The target is a VOC domain-containing protein from Actinomycetes.

Target sequence: MPAELTTVVLDCADPAALAAFYAKALGWEVTSTDDDTVQLGGGPVGLGFQRVAGYRGPAWPDAAKHAHFDLRVGDLAGAVEEFLTLGAIKPDFQPGGGDWTVLQDPEGHLFCLAEG

Starting binder sequence: SNGGLMTEADAAARIDELRKRLKDLMLNDDEFTRDDFEAIAEEVREEVRRKSGGDEAILTMFDAAMDDILHHLERMRERERRRRRRR

Predicted complex (target, then binder):
Amino acid sequence: MPAELTTVVLDCADPAALAAFYAKALGWEVTSTDDDTVQLGGGPVGLGFQRVAGYRGPAWPDAAKHAHFDLRVGDLAGAVEEFLTLGAIKPDFQPGGGDWTVLQDPEGHLFCLAEG
Amino acid sequence: SNGGLMTEADAAARIDELRKRLKDLMLNDDEFTRDDFEAIAEEVREEVRRKSGGDEAILTMFDAAMDDILHHLERMRERERRRRRRR
């Protein structure tokens, strides 16, 4: 039988802060917390956040984004504004033009927003 | 361009032109394949390499853009094809 994807885990310097960012952005909830981890639920898979001291996200532009999320939104321009208010960063380089937007979360992980 | 060599701003503009072309082909030409995408991208990559004097930052920028564009345009095309099949 194929494996089941249950959780995606992000390395980060501050799991509590990063989990709060994604909980607000996605409308998900914290389901567990310990000293070095936070878990979110409420979506199709879990999100975990694991403390790594001195964590730094990938560069952009760069040869790889590493793993990243694609998020579907109803209104791209409005969603970008909301994500920036939550603490996301919008890099200057945007290969999507007006069709999709590359953002970084507060820890530097890249993700993409697109309408649809 | 500035001093004859392509700048990062020039490369961004070229990438934007290329994205628009590739989007039209990917979404509106049912015979356009990933191999066709890669052939066009490689052709333009060589243009960018020549005009930039082989600038590694510009080539990295171009490669990052092509990966991002392919990823998102393939997803857009699949959603459009699913919509057409359901109707």

Every structure and binding outcome here is a prediction from a modelled interface, not a measurement.

Q: Binder Ala65, in helix 3, rests against target Phe93. Could you check whether A65L gives the target a stronger predicted partner than the starting design?

A: No, a far weaker one is predicted. The mutant has no reliable bound arrangement, which suggests there is too little room for leucine.

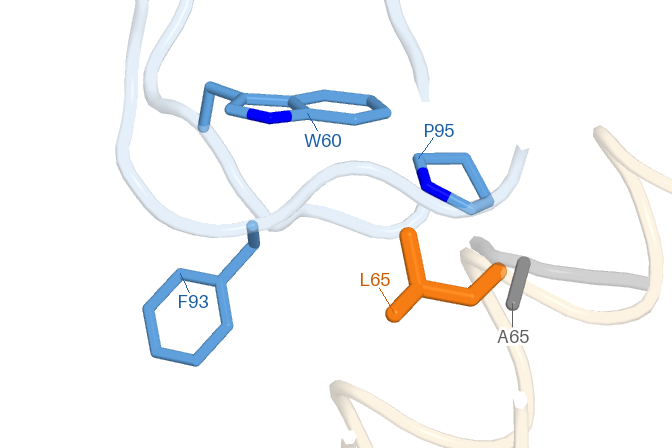
A65L is shown with the old side chain gray, the new one orange, and target Trp60, Phe93 and Pro95 blue. Only one of the repeated predictions is pictured each time, with dashes for its possible hydrogen bonds; the discussion ignores those that don't recur across predictions.

Q: Binder Arg19, in helix 1, lies against target Gly96 and Trp100 and forms a salt bridge with Asp99. How does R19W affect modelled recognition?

A: Predicted recognition suffers badly. No convincing complex emerges, perhaps because the broad, rigid indole cannot fit along this target loop.

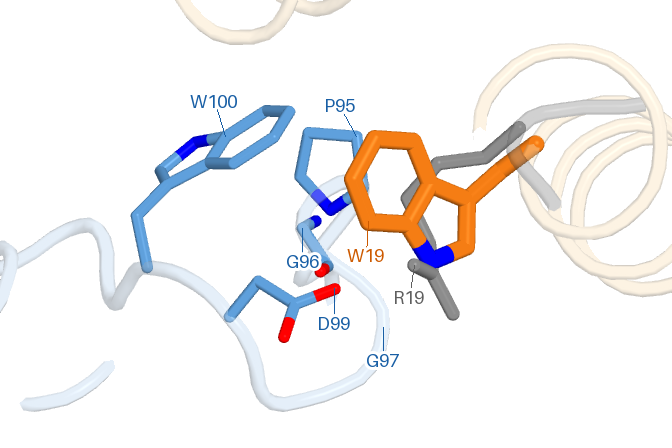
R19W is shown beside target Gly96, Asp99 and Trp100.

Q: Does R19Y, replacing that same arginine beside target Gly96, Asp99 and Trp100, cost any computed binding?

A: No, predicted binding holds, and the starting design remains the current lead. Tyrosine touches target Gly96, Gly97, Asp99 and Trp100 and hydrogen-bonds to Asp99. That may offset losing the salt bridge and binder Lys23's packing against Asp99.

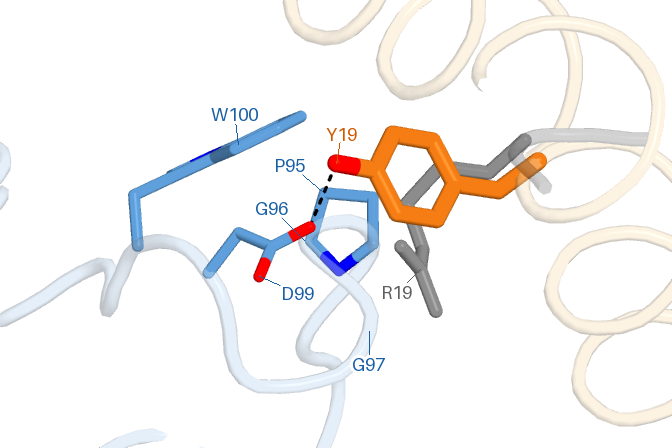
R19Y is shown with target Gly96, Gly97, Asp99 and Trp100.

Q: Binder Ala64, in helix 3, touches target Trp60 and Pro61. Is the A64V mutant expected to bind less well?

A: No, better binding is expected, and A64V is carried forward. Valine also reaches target Asp62 and Phe93, probably filling a largely nonpolar space more fully. Nearby, binder Ala65 loses its packing against Phe93, and the salt bridge to target Lys65 passes from binder Asp68 to Asp67.

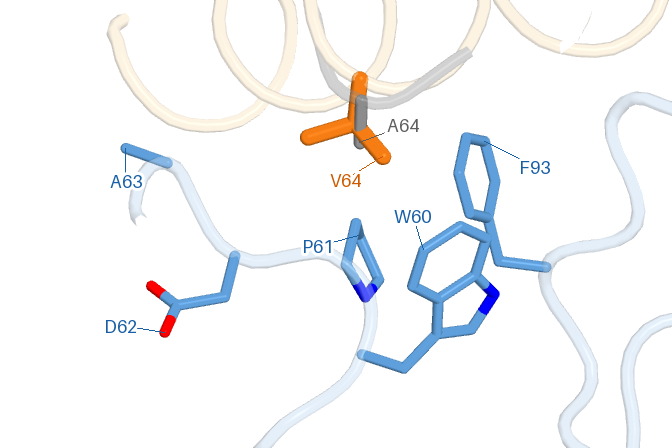
A64V is shown among target Trp60, Pro61, Asp62 and Phe93.

Q: In the current lead, binder Arg19 keeps its contacts and also hydrogen-bonds to the backbone of target Gly96. Does R19S make a stronger predicted partner?

A: No, a much weaker one is predicted. Serine only grazes target Pro95 and seems too short to reach Asp99 and Trp100. Target Phe93 also shifts its contact from binder Val64 to Ala65.

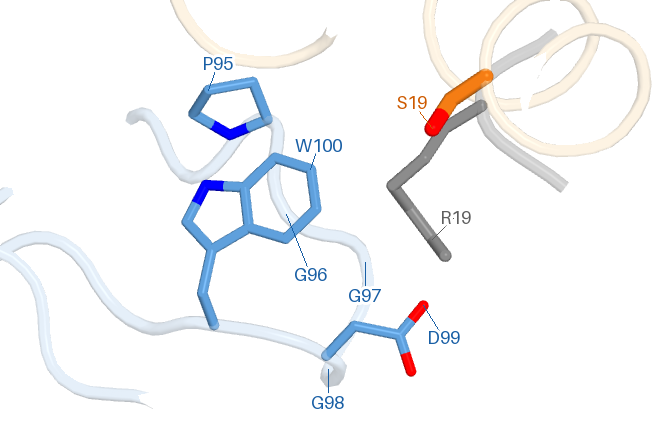
R19S is shown along the target loop from Pro95 to Trp100.

Q: Binder Lys23, in helix 1, leans on target Asp99 and pairs with its charge. Could you help me understand the predicted effect of K23F on recognition?

A: Modelled recognition suffers. Phenylalanine hardly meets Asp99, and the likely cost is the salt bridge, which an uncharged ring cannot supply.

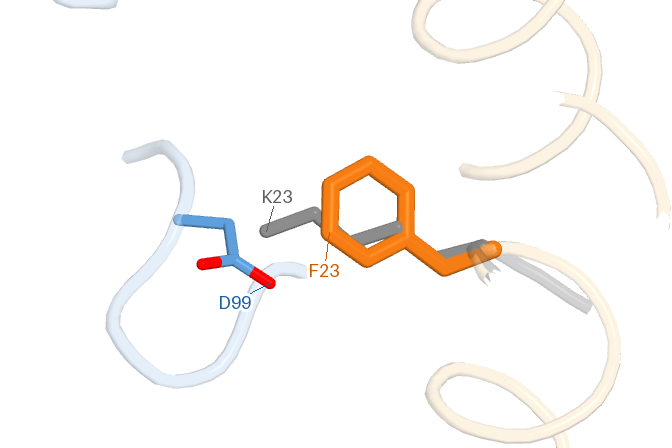
K23F is shown near target Asp99.

Q: Does R19T cost anything, given binder Arg19's contacts with target Gly96, Asp99 and Trp100?

A: Yes, a great deal of predicted binding is lost. Threonine just brushes target Pro95, while target Phe93 trades binder Val64 for Ile15 and Ala65. As with serine, the side chain probably lacks the reach that arginine and tyrosine share.

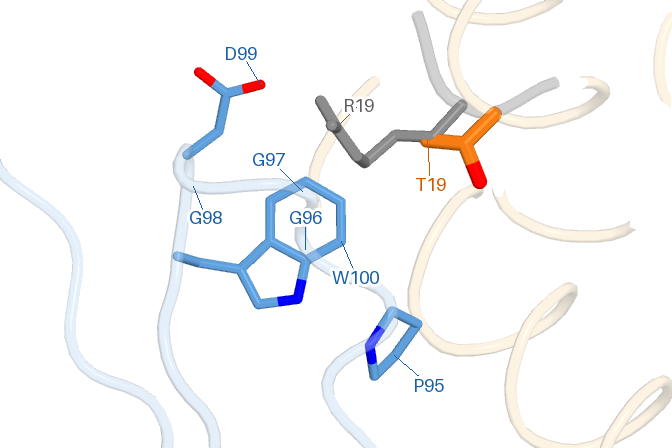
R19T is shown with target residues Pro95 through Trp100.

Q: Binder His72, in helix 3, sits against target Trp100 and Cys112. Would the H72M mutant be expected to bind less well than the current lead?

A: Yes, it is predicted to bind more weakly. Methionine keeps the Trp100 contact but misses Cys112, suggesting that a flat ring spans the two better than a flexible chain does.

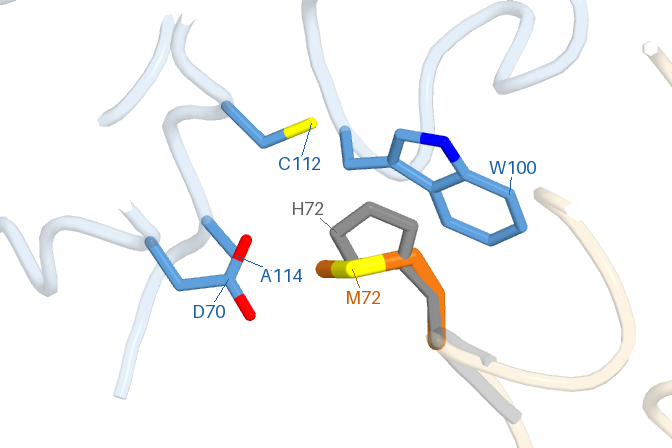
H72M is shown with target Asp70, Trp100 and Cys112.

Q: Binder Asp16, in helix 1, only skims target Gly97. Is D16N predicted to give the target a stronger partner?

A: No, an equivalent one is predicted, so the current lead stays. Asparagine makes the same marginal contact, and the charge here appears to matter little.

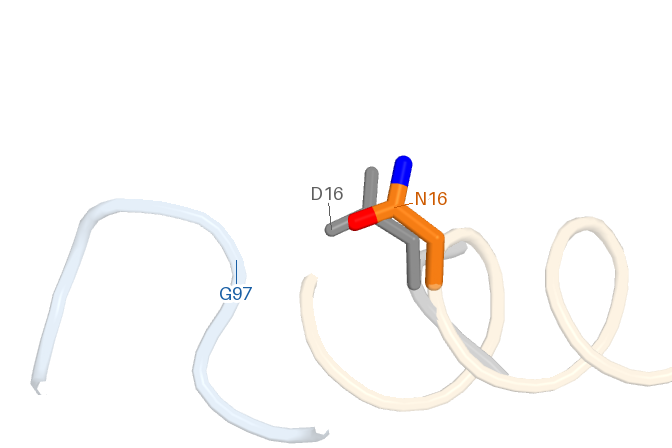
D16N is shown near target Gly97.

Q: Binder Val64 contacts target Trp60, Pro61, Asp62 and Phe93. What does V64L do to modelled recognition?

A: Recognition is predicted to suffer. Leucine picks up target Ala63 but loses Trp60, which both alanine and valine touch. Valine's compact branching seems to suit this space better than extra length.

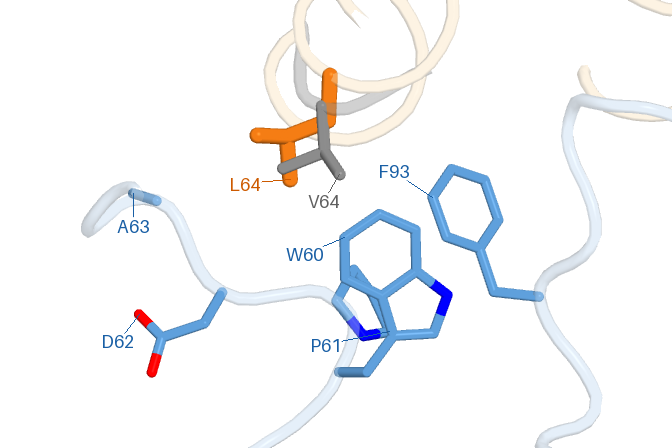
V64L is shown among target Trp60, Pro61, Ala63 and Phe93.

Q: Is there a predicted binding cost to K23N, which replaces the binder lysine paired with target Asp99?

A: Yes, computed binding drops. Asparagine makes no lasting contact with the target. Since both an aromatic and a polar replacement fall short, lysine's length and positive charge probably matter together.

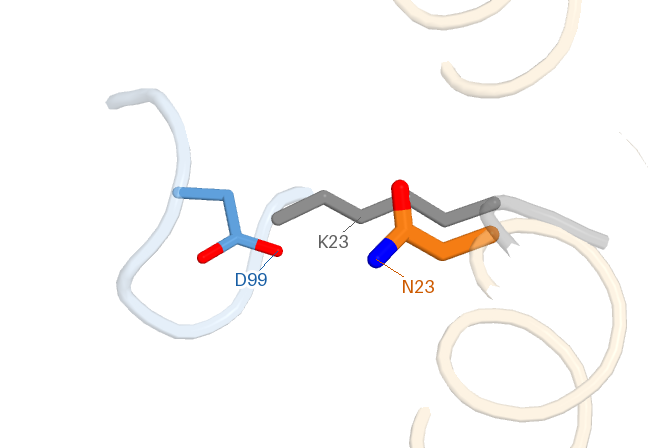
K23N is shown with target Asp99.

Q: Binder Asp68, in helix 3, touches target Pro95 and Trp100 and hydrogen-bonds to the latter. Should the D68Q mutant be expected to bind less well?

A: No, better binding is expected, and D68Q joins A64V in the current lead. Glutamine keeps those interactions and adds target Trp60. Binder Met76 now meets target Asp99, while binder Ala65 eases off Pro95. A longer, neutral amide plausibly suits these nonpolar rings better than a carboxylate.

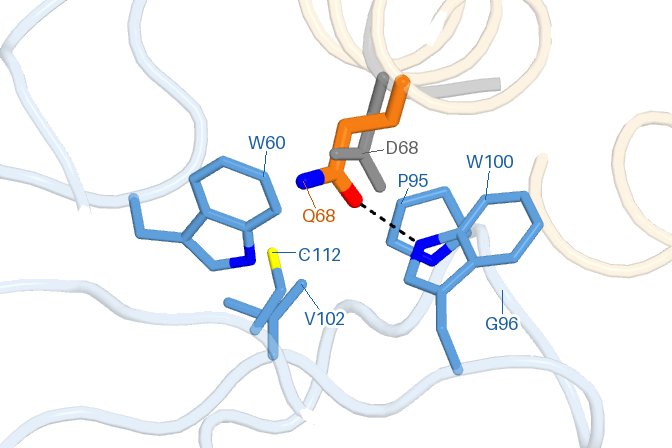
D68Q is shown among target Trp60, Pro95 and Trp100.

Q: Binder Met61, in helix 3, lies on target Phe93. Could you check whether M61F yields a stronger predicted partner?

A: No, the predicted partner is far weaker. Phenylalanine keeps Phe93 and adds target Pro61, so the contacts do not explain the loss. A rigid ring may fit less comfortably than pliable methionine.

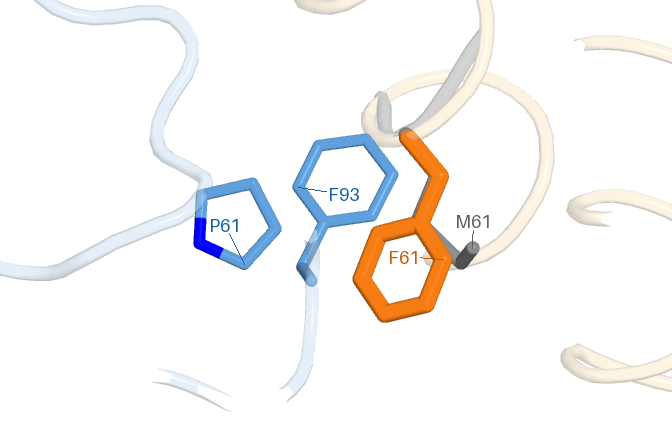
M61F is shown beside target Pro61 and Phe93.

Q: Binder Ala65 now makes only glancing contact with target Phe93 and Pro95. How does A65L affect modelled recognition in this setting?

A: Predicted recognition again suffers severely, and the binder finds no dependable placement. Alanine's light contact apparently does not mean there is room to spare.

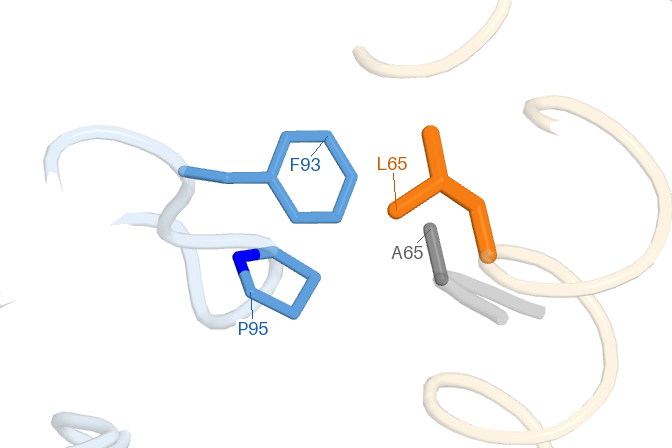
A65L is shown with target Phe93 and Pro95.

Q: Binder Thr60, in helix 3, rests on target Asp62 and Ala63. Does T60N cost us any computed binding?

A: Yes, predicted binding falls. Asparagine exchanges that packing for a hydrogen bond to the backbone of target Pro61. Binder Asp67 also loses its salt bridge to target Lys65, and binder Met76 leaves target Asp99. The new bond probably cannot repay these losses.

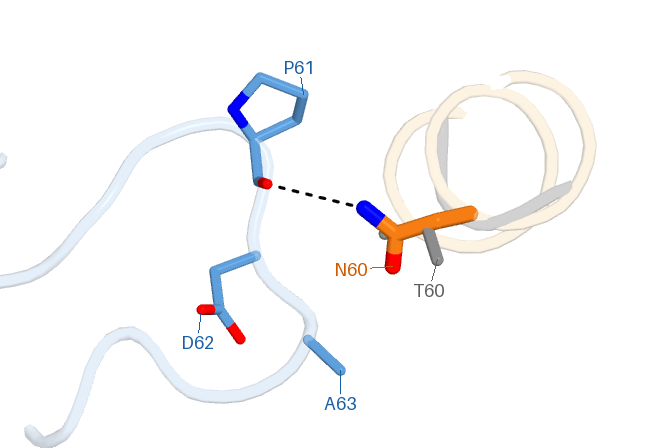
T60N is shown beside target Pro61, Asp62 and Ala63.

Q: Binder Asp63, in helix 3, has no persistent contact with the target. Is the D63E mutant predicted to bind less well than the current lead?

A: No, better binding is predicted, and the substitution is kept. Glutamate makes no stable contact either, so any explanation is indirect and uncertain. Binder Arg19 gains a hydrogen bond to the backbone of target Pro95, which may help, although binder Arg75 now lies near the like charge of target Arg72.

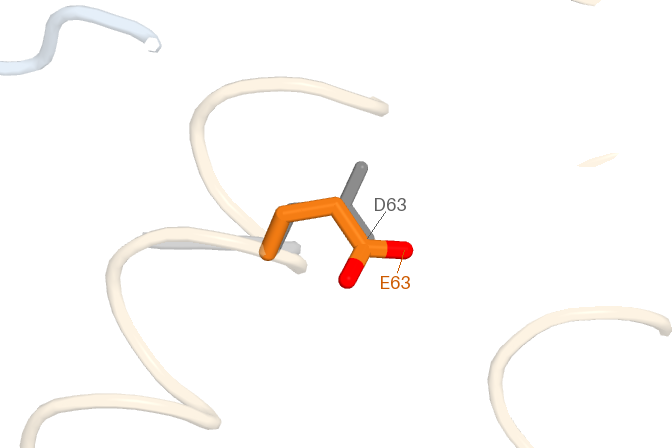
D63E is shown with no target residue close enough to draw.

Q: Binder Glu8, in helix 1, does not consistently touch the target. Does E8R make a stronger predicted partner than the current lead?

A: No, an equivalent one is predicted, and Glu8 stays. Arginine does not engage the target either, which is probably why reversing the charge matters so little.

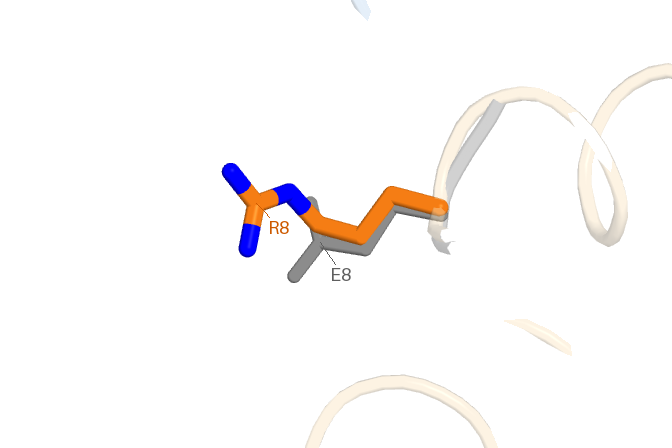
E8R is shown without target residues, as none lies near enough.

Q: Binder Arg79, in helix 3, touches target Gly116. I wonder what R79V does to modelled recognition?

A: Predicted recognition looks essentially the same, and the substitution is not kept. Valine loses the contact, suggesting that this touch at the end of the target chain contributes little.

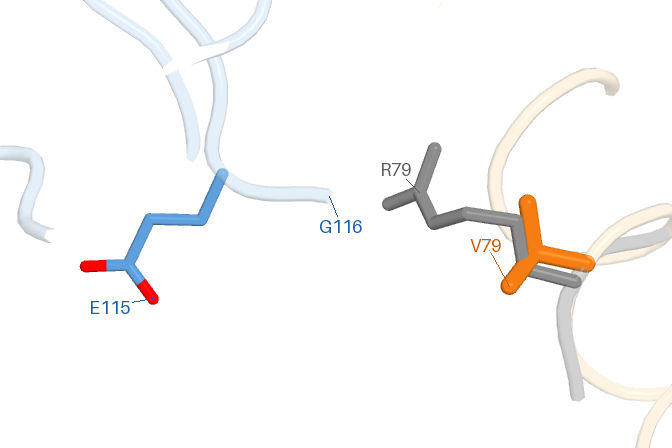
R79V is shown near target Glu115 and Gly116.

The best design overall carries A64V, D68Q and D63E, and is predicted to bind far better than the starting design, with a confidently modelled interface.

Final binder sequence: SNGGLMTEADAAARIDELRKRLKDLMLNDDEFTRDDFEAIAEEVREEVRRKSGGDEAILTMFEVAMDQILHHLERMRERERRRRRRR

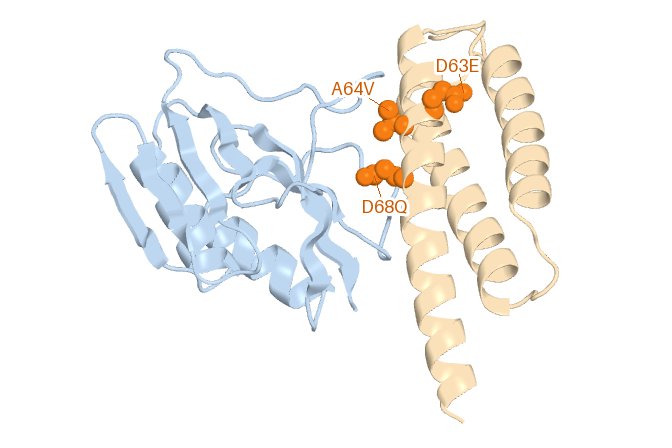
The final complex is shown with the target pale blue, the binder pale orange, and the side chains changed by D63E, A64V and D68Q as orange spheres.

The predictions favor a binder whose helix 3 fits closely against target Trp60, Pro61, Phe93, Pro95 and Trp100. On the binder, that means threonine at 60, flexible methionine at 61, compact valine at 64, small alanine at 65, a neutral hydrogen-bonding glutamine at 68 and a histidine ring at 72. Glutamate at 63 is also favored, for unclear reasons.

In helix 1, they favor long side chains that reach target Asp99: arginine at binder position 19, where tyrosine does about as well, and lysine at 23. The substitutions tried at binder positions 8, 16 and 79 make little difference. The predictions argue against short residues or tryptophan at 19, removing the charge at 23, asparagine at 60, methionine at 72, and the added bulk of phenylalanine at 61 or leucine at 64 or 65.